Researcher: A phenylalanine on one of the target's helices meets a cluster of aliphatic side chains from a nanobody's CDR2. The target is a bacterial putative zinc ribbon domain-containing protein, possibly just one domain of it.

Target sequence: MDFCQSCGMPLENPGDHGTGSDGGIDNDYWCHCLVAGRFTEPDITMEEMIDKVVGYMENHADIPKGQARPMLVTFMPTLKRWKGEGYFPPTLKHKN

Starting nanobody: EVQLVESGGGLVQAGGSLRLSCVASGITKPGVLAAWYRQPPGNERDWVATILVDVTGYADSVKGRFTVSRDNAKNTLYLQMNSLEPEDTATYYCWDGDRKIWGQGTLVTVSS

Backbone model:
Amino acid sequence: MDFCQSCGMPLENPGDHGTGSDGGIDNDYWCHCLVAGRFTEPDITMEEMIDKVVGYMENHADIPKGQARPMLVTFMPTLKRWKGEGYFPPTLKHKN
Amino acid sequence: EVQLVESGGGLVQAGGSLRLSCVASGITKPGVLAAWYRQPPGNERDWVATILVDVTGYADSVKGRFTVSRDNAKNTLYLQMNSLEPEDTATYYCWDGDRKIWGQGTLVTVSS
Repeated sequence: MDFCQSCGMPLENPGDHGTGSDGGIDNDYWCHCLVAGRFTEPDITMEEMIDKVVGYMENHADIPKGQARPMLVTFMPTLKRWKGEGYFPPTLKHKN
Repeated sequence: EVQLVESGGGLVQAGGSLRLSCVASGITKPGVLAAWYRQPPGNERDWVATILVDVTGYADSVKGRFTVSRDNAKNTLYLQMNSLEPEDTATYYCWDGDRKIWGQGTLVTVSS
């Protein structure tokens, strides 16, 4: 199951994926969330992201008004960006 | 192309149980967002339940009686319906939120 670790957007097609610091395809993030290894909205809070995704789900995912927020309050903290794992560049490795 | 096929509908007495299945074909990855809706005779389609990855949400009228789940290995969405009431009589539809497509529906009739 492939979805963005910042906003939850399904990653259905190859063009949906973001790009890493080396310009390669990133497997964890959506193309509008990660570009060249940088978050497009680096200062957005998790609560602000929940607000955006609630609006999206109510307008595009056919979920009744008021029903998306409780699900997203539970779901959003499980994503890598919001539980502190963030983006780890593929060319950065820990030295011994 | 993605297609959704519901099954498991039928006639059941009040207090009974049914499990609906929705099999997705033509997909290469498990879906993220899926839902069940129902359309009672002569009425509009109503939301029943949603699953986002493994987080679930339910309409108040079915909460505690219905459970949505899925098996990603089988590309199948389930709706377990317990303690059925005549008011649950409807055609039940599955919906794929990733691709925004509907199944054909399966009829559930609950007799008193």

How do they fit together?

Modeller: The structures and outcomes here are all model predictions, with no experimental test behind them. Numbering runs sequentially along each chain, without an antibody scheme. That phenylalanine, target F75, meets binder L52, V53 and V55. CDR1 covers the target's N-terminal loop, while CDR3 reaches its P10, E12, H60 and A61. Every change is in the binder, and the partners I name are the target's.

Researcher: What happens with W95→N and G97→A in CDR3?

Modeller: W95 rests against target A61, while G97 has no stable partner. The modelled interface improves, making this the running best. N95 holds no consistent contact and A97 only grazes A61, so the contacts leave the gain unexplained.

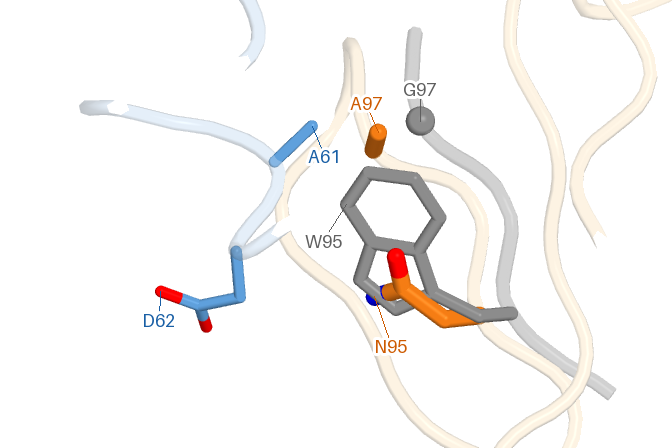
W95→N and G97→A near target A61 and D62, with old side chains gray, new ones orange and target residues blue. These views use one predicted model apiece and draw its polar contacts as dashes; the description keeps to bonds found in a majority of the models.

Researcher: And P30→G and G31→L in CDR1, with G57→S in CDR2?

Modeller: P30 lies against target M1, G31 brushes it, and G57 brushes M71. Predicted affinity rises, and these changes are kept. S57 hydrogen-bonds to Q67 and contacts M71. G30 releases M1, which L31 only skims. Binder T28 and K29 gain hydrogen bonds to E12, though K29 loses its bond to L11 and binder Y37 loses some contacts. A rearranged CDR1 and the serine hydroxyl may both contribute.

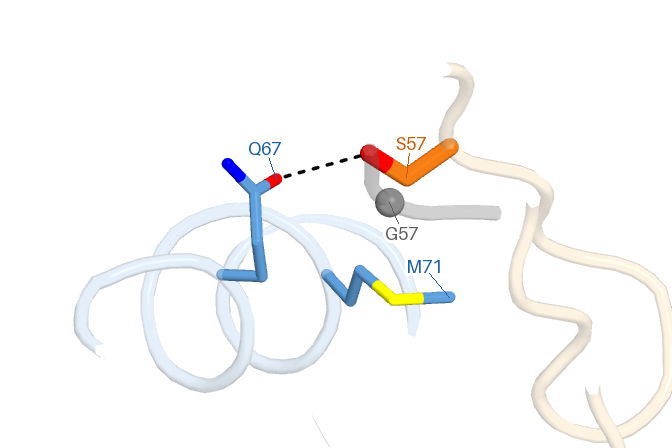
G57→S beside target Q67 and M71.

Researcher: What about N95→L and K100→R in CDR3?

Modeller: In the running best, N95 now hydrogen-bonds to target D62, and K100 forms a salt bridge with it. The variant comes out ahead in the prediction and becomes the running best. L95 grazes A61, R100 lies against H60, binder A97 shifts from D62 to A61, and binder T50 meets I63. This packing may outweigh the lost polar bonds to D62.

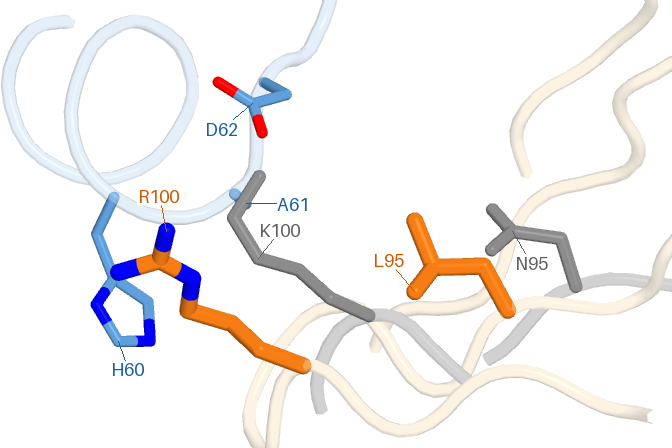
N95→L and K100→R near target H60, A61 and D62.

Researcher: How do L33→F in CDR1 and L52→Y in CDR2 fare?

Modeller: L33 contacts target M57, and L52 contacts F75. Predicted affinity decreases, so both leucines stay. F33 reaches Y56, M57 and A61, while Y52 meets M57, L72 and F75 and hydrogen-bonds to the C7 backbone. Despite the wider contact, the rings may crowd the space around M57.

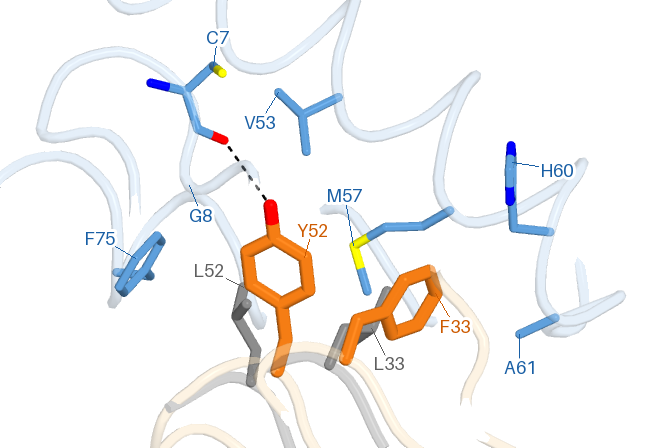
L33→F and L52→Y among target C7, M57, A61 and F75.

Researcher: What follows from L31→K with R100→K?

Modeller: L31 skims target M1, and R100 leans on H60. Predicted affinity falls sharply, and neither change is kept. K100 still meets H60, but K31 finds no lasting partner. Binder I27 and T28 release E12, which instead forms a salt bridge with binder R99, possibly a poor exchange.

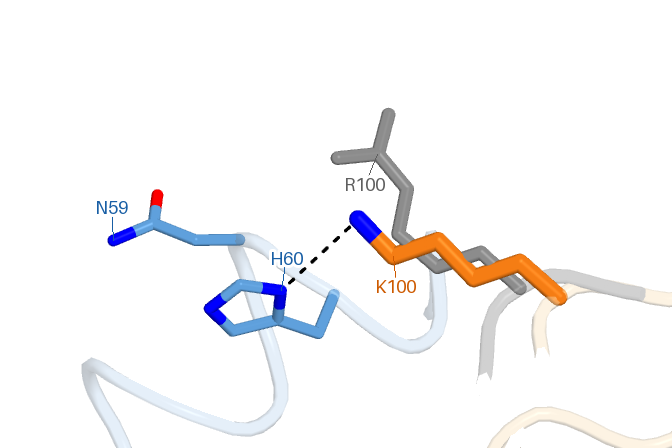
R100→K beside target N59 and H60.

Researcher: Suppose L33→G, T50→M and A97→S come together, one in each CDR?

Modeller: L33 touches target M57, T50 touches I63 and M71, and A97 touches A61. The modelled interface deteriorates greatly, leaving the running best as it is. No reliable binding arrangement emerges. Glycine might leave a cavity and methionine might crowd its neighbours, but that is conjecture.

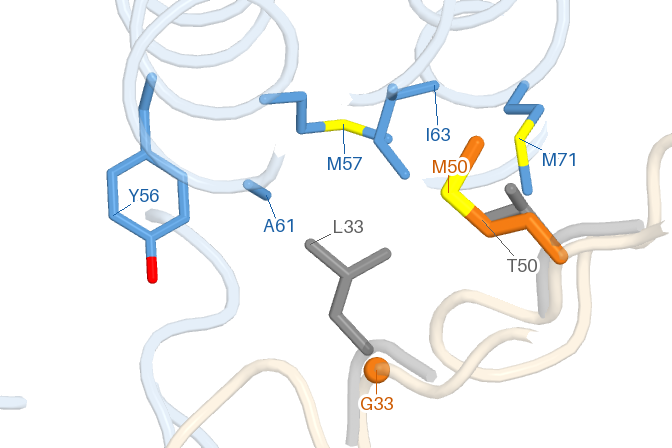
L33→G and T50→M, laid onto the earlier pose, near target M57, I63 and M71.

Researcher: And A97→F with R100→S?

Modeller: A97 sits against target A61, and R100 against H60. This pair comes out far behind in the prediction and is dropped. The binder cannot be placed with confidence. Perhaps a ring is too large for alanine's spot, or serine too short to reach H60.

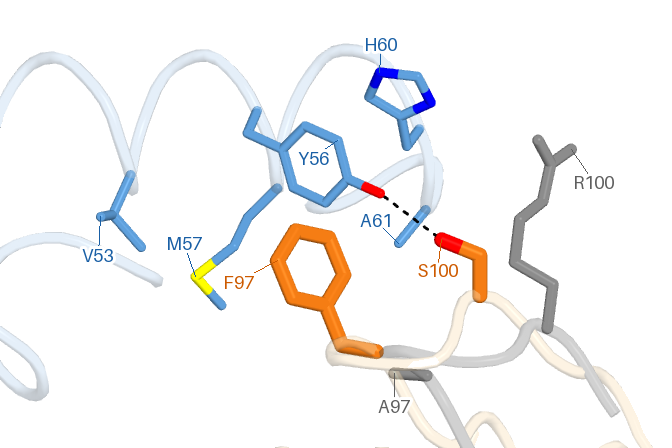
A97→F and R100→S near target Y56, M57, H60 and A61.

Researcher: What do L52→F, S57→Y and R100→Y do?

Modeller: L52 meets target F75, S57 engages Q67 and M71, and R100 meets H60. Predicted affinity decreases steeply, so the running best stands. The binding position is uncertain, and crowding by the added rings is only a possible cause.

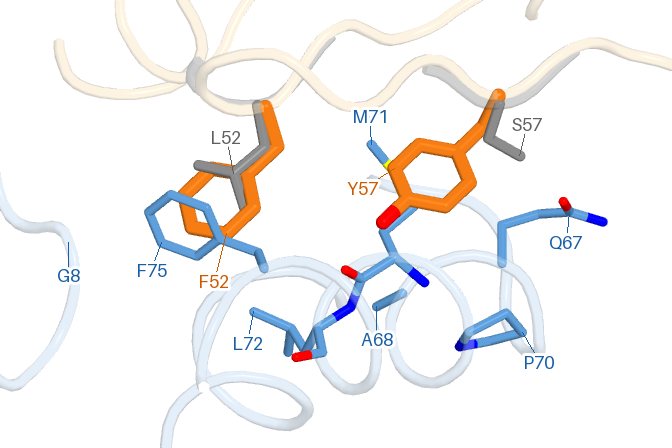
L52→F and S57→Y, laid onto the earlier pose, near target Q67, M71 and F75.

Researcher: How about L52→F with S57→T and D98→Y?

Modeller: L52 and S57 start with those same partners. D98, in CDR3, contacts target P10 and hydrogen-bonds to Y56 and, through its own backbone, to H60. The modelled interface deteriorates severely, and nothing carries forward. F52 spreads across M57, M71, L72 and F75, T57 keeps M71, and Y98 meets M9, P10 and Y56. The hydrogen bonds to Q67, Y56 and H60 disappear, which suggests that extra packing does not replace them.

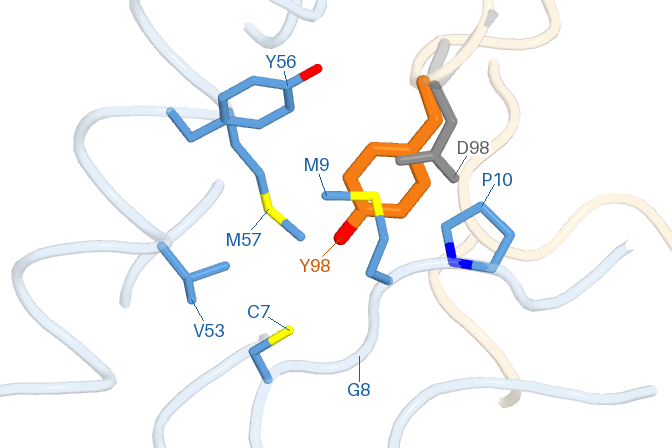
D98→Y beside target M9, P10 and Y56.

Researcher: What comes of L52→Y and V53→P in CDR2?

Modeller: Both original residues touch target F75, and binder V53 also reaches M1 and F3. Predicted affinity falls a long way, and the pair is set aside. There is no dependable pose to read. Proline restricts the backbone and could distort the loop, but the tyrosine may share responsibility.

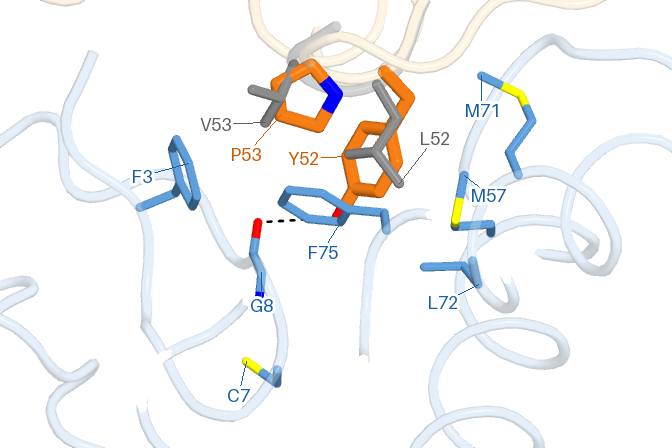
L52→Y and V53→P near target F3, M57, L72 and F75.

Researcher: And L31→I together with I51→P?

Modeller: L31 lightly touches target M1, as CDR2's I51 does M71. The variant comes out far behind in the prediction and is discarded. The binder sits differently, with neither new residue holding a contact. Proline lacks a backbone amide hydrogen and may disturb the strand supporting CDR2.

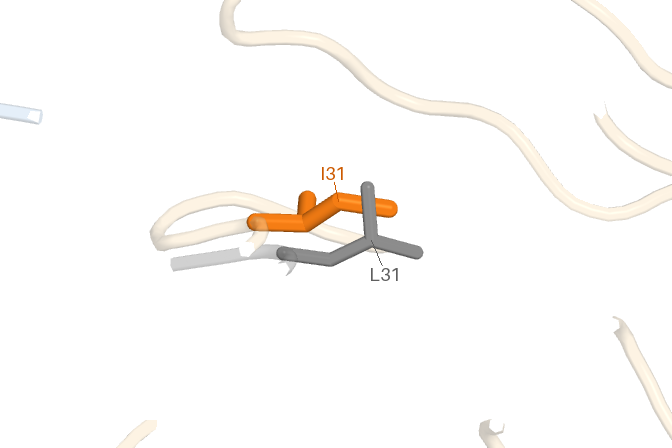
L31→I, with the old binder laid onto the new pose and no target residue close enough to draw.

Researcher: What if G30→P and L31→G restore the starting CDR1?

Modeller: G30 has no regular partner, and L31 only grazes target M1. Predicted affinity decreases greatly, so G30 and L31 remain. P30 regains M1, binder K29 bonds to the L11 backbone again, and binder R99 pairs with E12, while I27 and T28 let go of it. Positions 30 and 31, taken together, probably matter by shaping the loop.

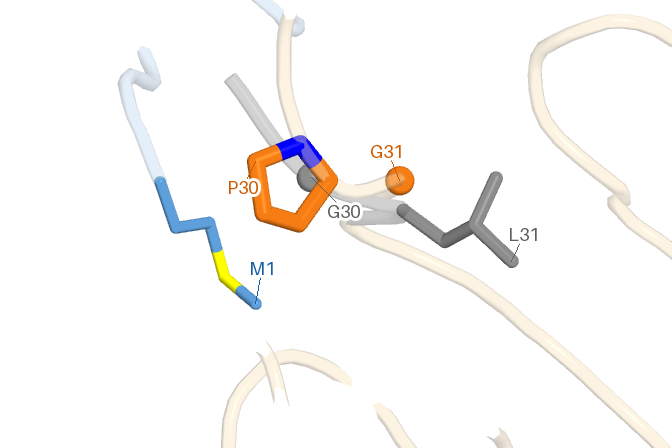
G30→P and L31→G beside target M1.

Researcher: Where do V53→F, S57→H and R99→K lead?

Modeller: Binder V53 contacts target M1, F3 and F75, S57 engages Q67 and M71, and R99 brushes P10 and E12. The modelled interface deteriorates sharply, and the running best is unchanged. F53 trades M1 for G8, H57 meets P70 and M71 without bonding to Q67, and K99 has no stable partner. Binder V32 loses F3, and I27 and T28 lose contacts with E12, so the larger ring at 53 may be displacing CDR1.

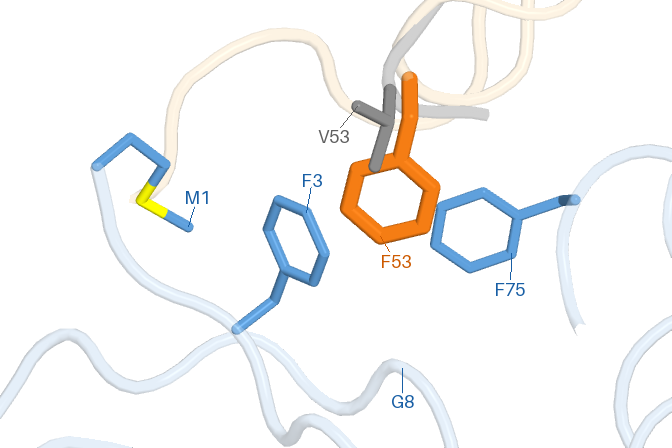
V53→F among target M1, F3, G8 and F75.

Researcher: What about V32→T in CDR1 with L52→F?

Modeller: V32 nestles among target M1, F3 and P10, while L52 meets F75. Predicted affinity falls heavily, and both changes are left behind. No trustworthy placement is found. Threonine would put a hydroxyl in a nonpolar patch, though its effect cannot be separated from that of F52.

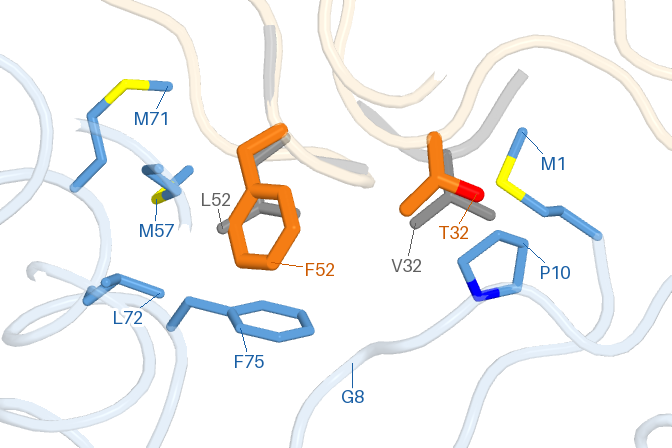
V32→T and L52→F near target M1, P10, M57 and F75.

Researcher: How does CDR1 respond to K29→N and V32→K?

Modeller: K29 forms a salt bridge with target D2 and bonds through its backbone to E12, while V32 occupies the M1, F3 and P10 patch. In the prediction this variant comes out far behind, and it is not adopted. N29 bonds to the D2 backbone, and K32 stays in the patch and bonds to the G8 backbone. Losing the D2 salt bridge and CDR1's hold on E12 probably hurts, as may placing a charge among nonpolar groups.

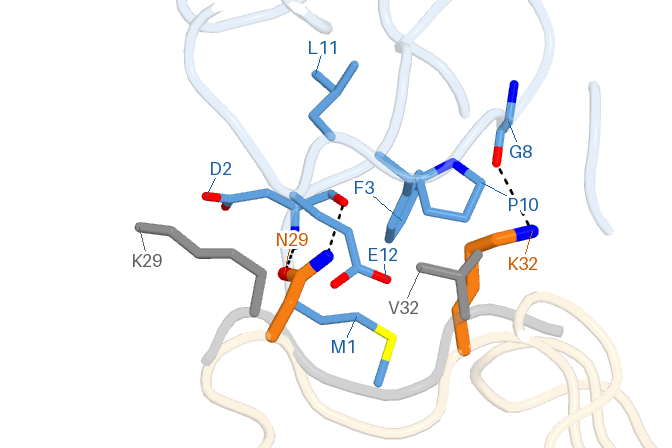
K29→N and V32→K near target M1, D2, F3, G8, P10 and E12.

Researcher: And L31→F with L52→K?

Modeller: L31 skims target M1, and L52 rests on F75. The modelled interface deteriorates greatly, so the leucines are retained. The binder adopts another pose, with K52 still against F75 and F31 lacking a consistent partner. Lysine's charge may suit this hydrophobic surface poorly.

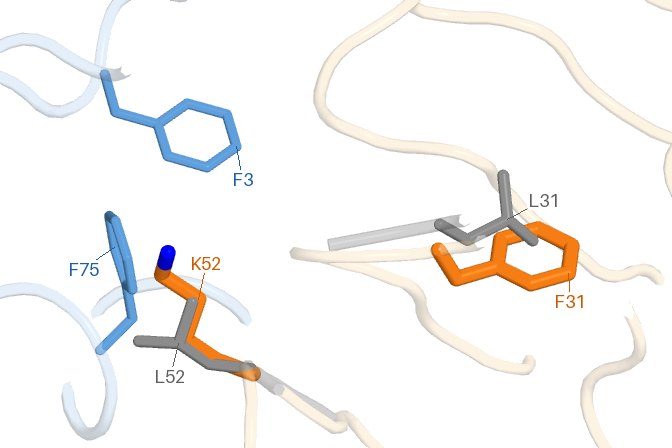
L31→F and L52→K with target F3 and F75, the old binder laid onto the new pose.

Researcher: What happens with L52→F and A97→Y?

Modeller: L52 contacts target F75, and A97 contacts A61. Predicted affinity decreases sharply, and the running best holds. The pose is too uncertain to interpret, although both changes add bulk where space may be limited.

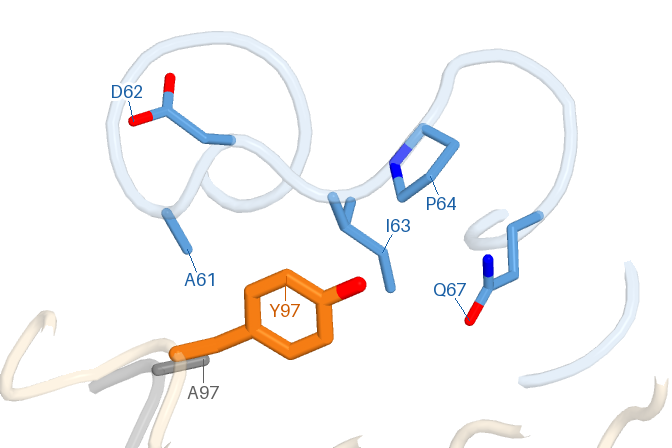
A97→Y near target A61, D62, I63, P64 and Q67.

Researcher: Which design is best overall?

Modeller: The one carrying P30→G, G31→L, G57→S, W95→L, G97→A and K100→R. It comes out far ahead of the start in the prediction, with a confidently modelled interface.

Final sequence: EVQLVESGGGLVQAGGSLRLSCVASGITKGLVLAAWYRQPPGNERDWVATILVDVTSYADSVKGRFTVSRDNAKNTLYLQMNSLEPEDTATYYCLDADRRIWGQGTLVTVSS

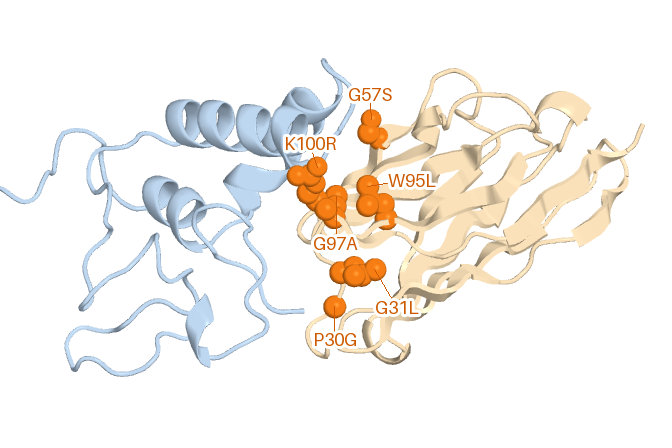
The whole final complex, with the target pale blue, the binder pale orange and side chains that differ from the start as orange spheres.

Researcher: So what does this target want from a binder?

Modeller: The predictions favor modest aliphatic side chains at the core: binder V32 against target M1, F3 and P10, L33 against M57, and binder L52, V53 and V55 around F75. Binder T50 covers I63 and M71, a small A97 fits against A61, and R100 lies along H60.

Around that core they favor specific polar partners: binder K29 for target D2, T28 and the K29 backbone for E12, S57 for Q67, and D98 for Y56 and H60. Binder G30 and L31 appear to support the E12 contacts while hardly meeting the target themselves.

The predictions disfavor variants with aromatic rings at binder positions 33, 52, 53, 57, 97 or 98, polar or charged groups at 32 or 52, or proline in CDR2. These changes all come in combinations, so none is individually shown to be the cause. The pattern favors compact hydrophobic packing with the surrounding hydrogen bonds intact.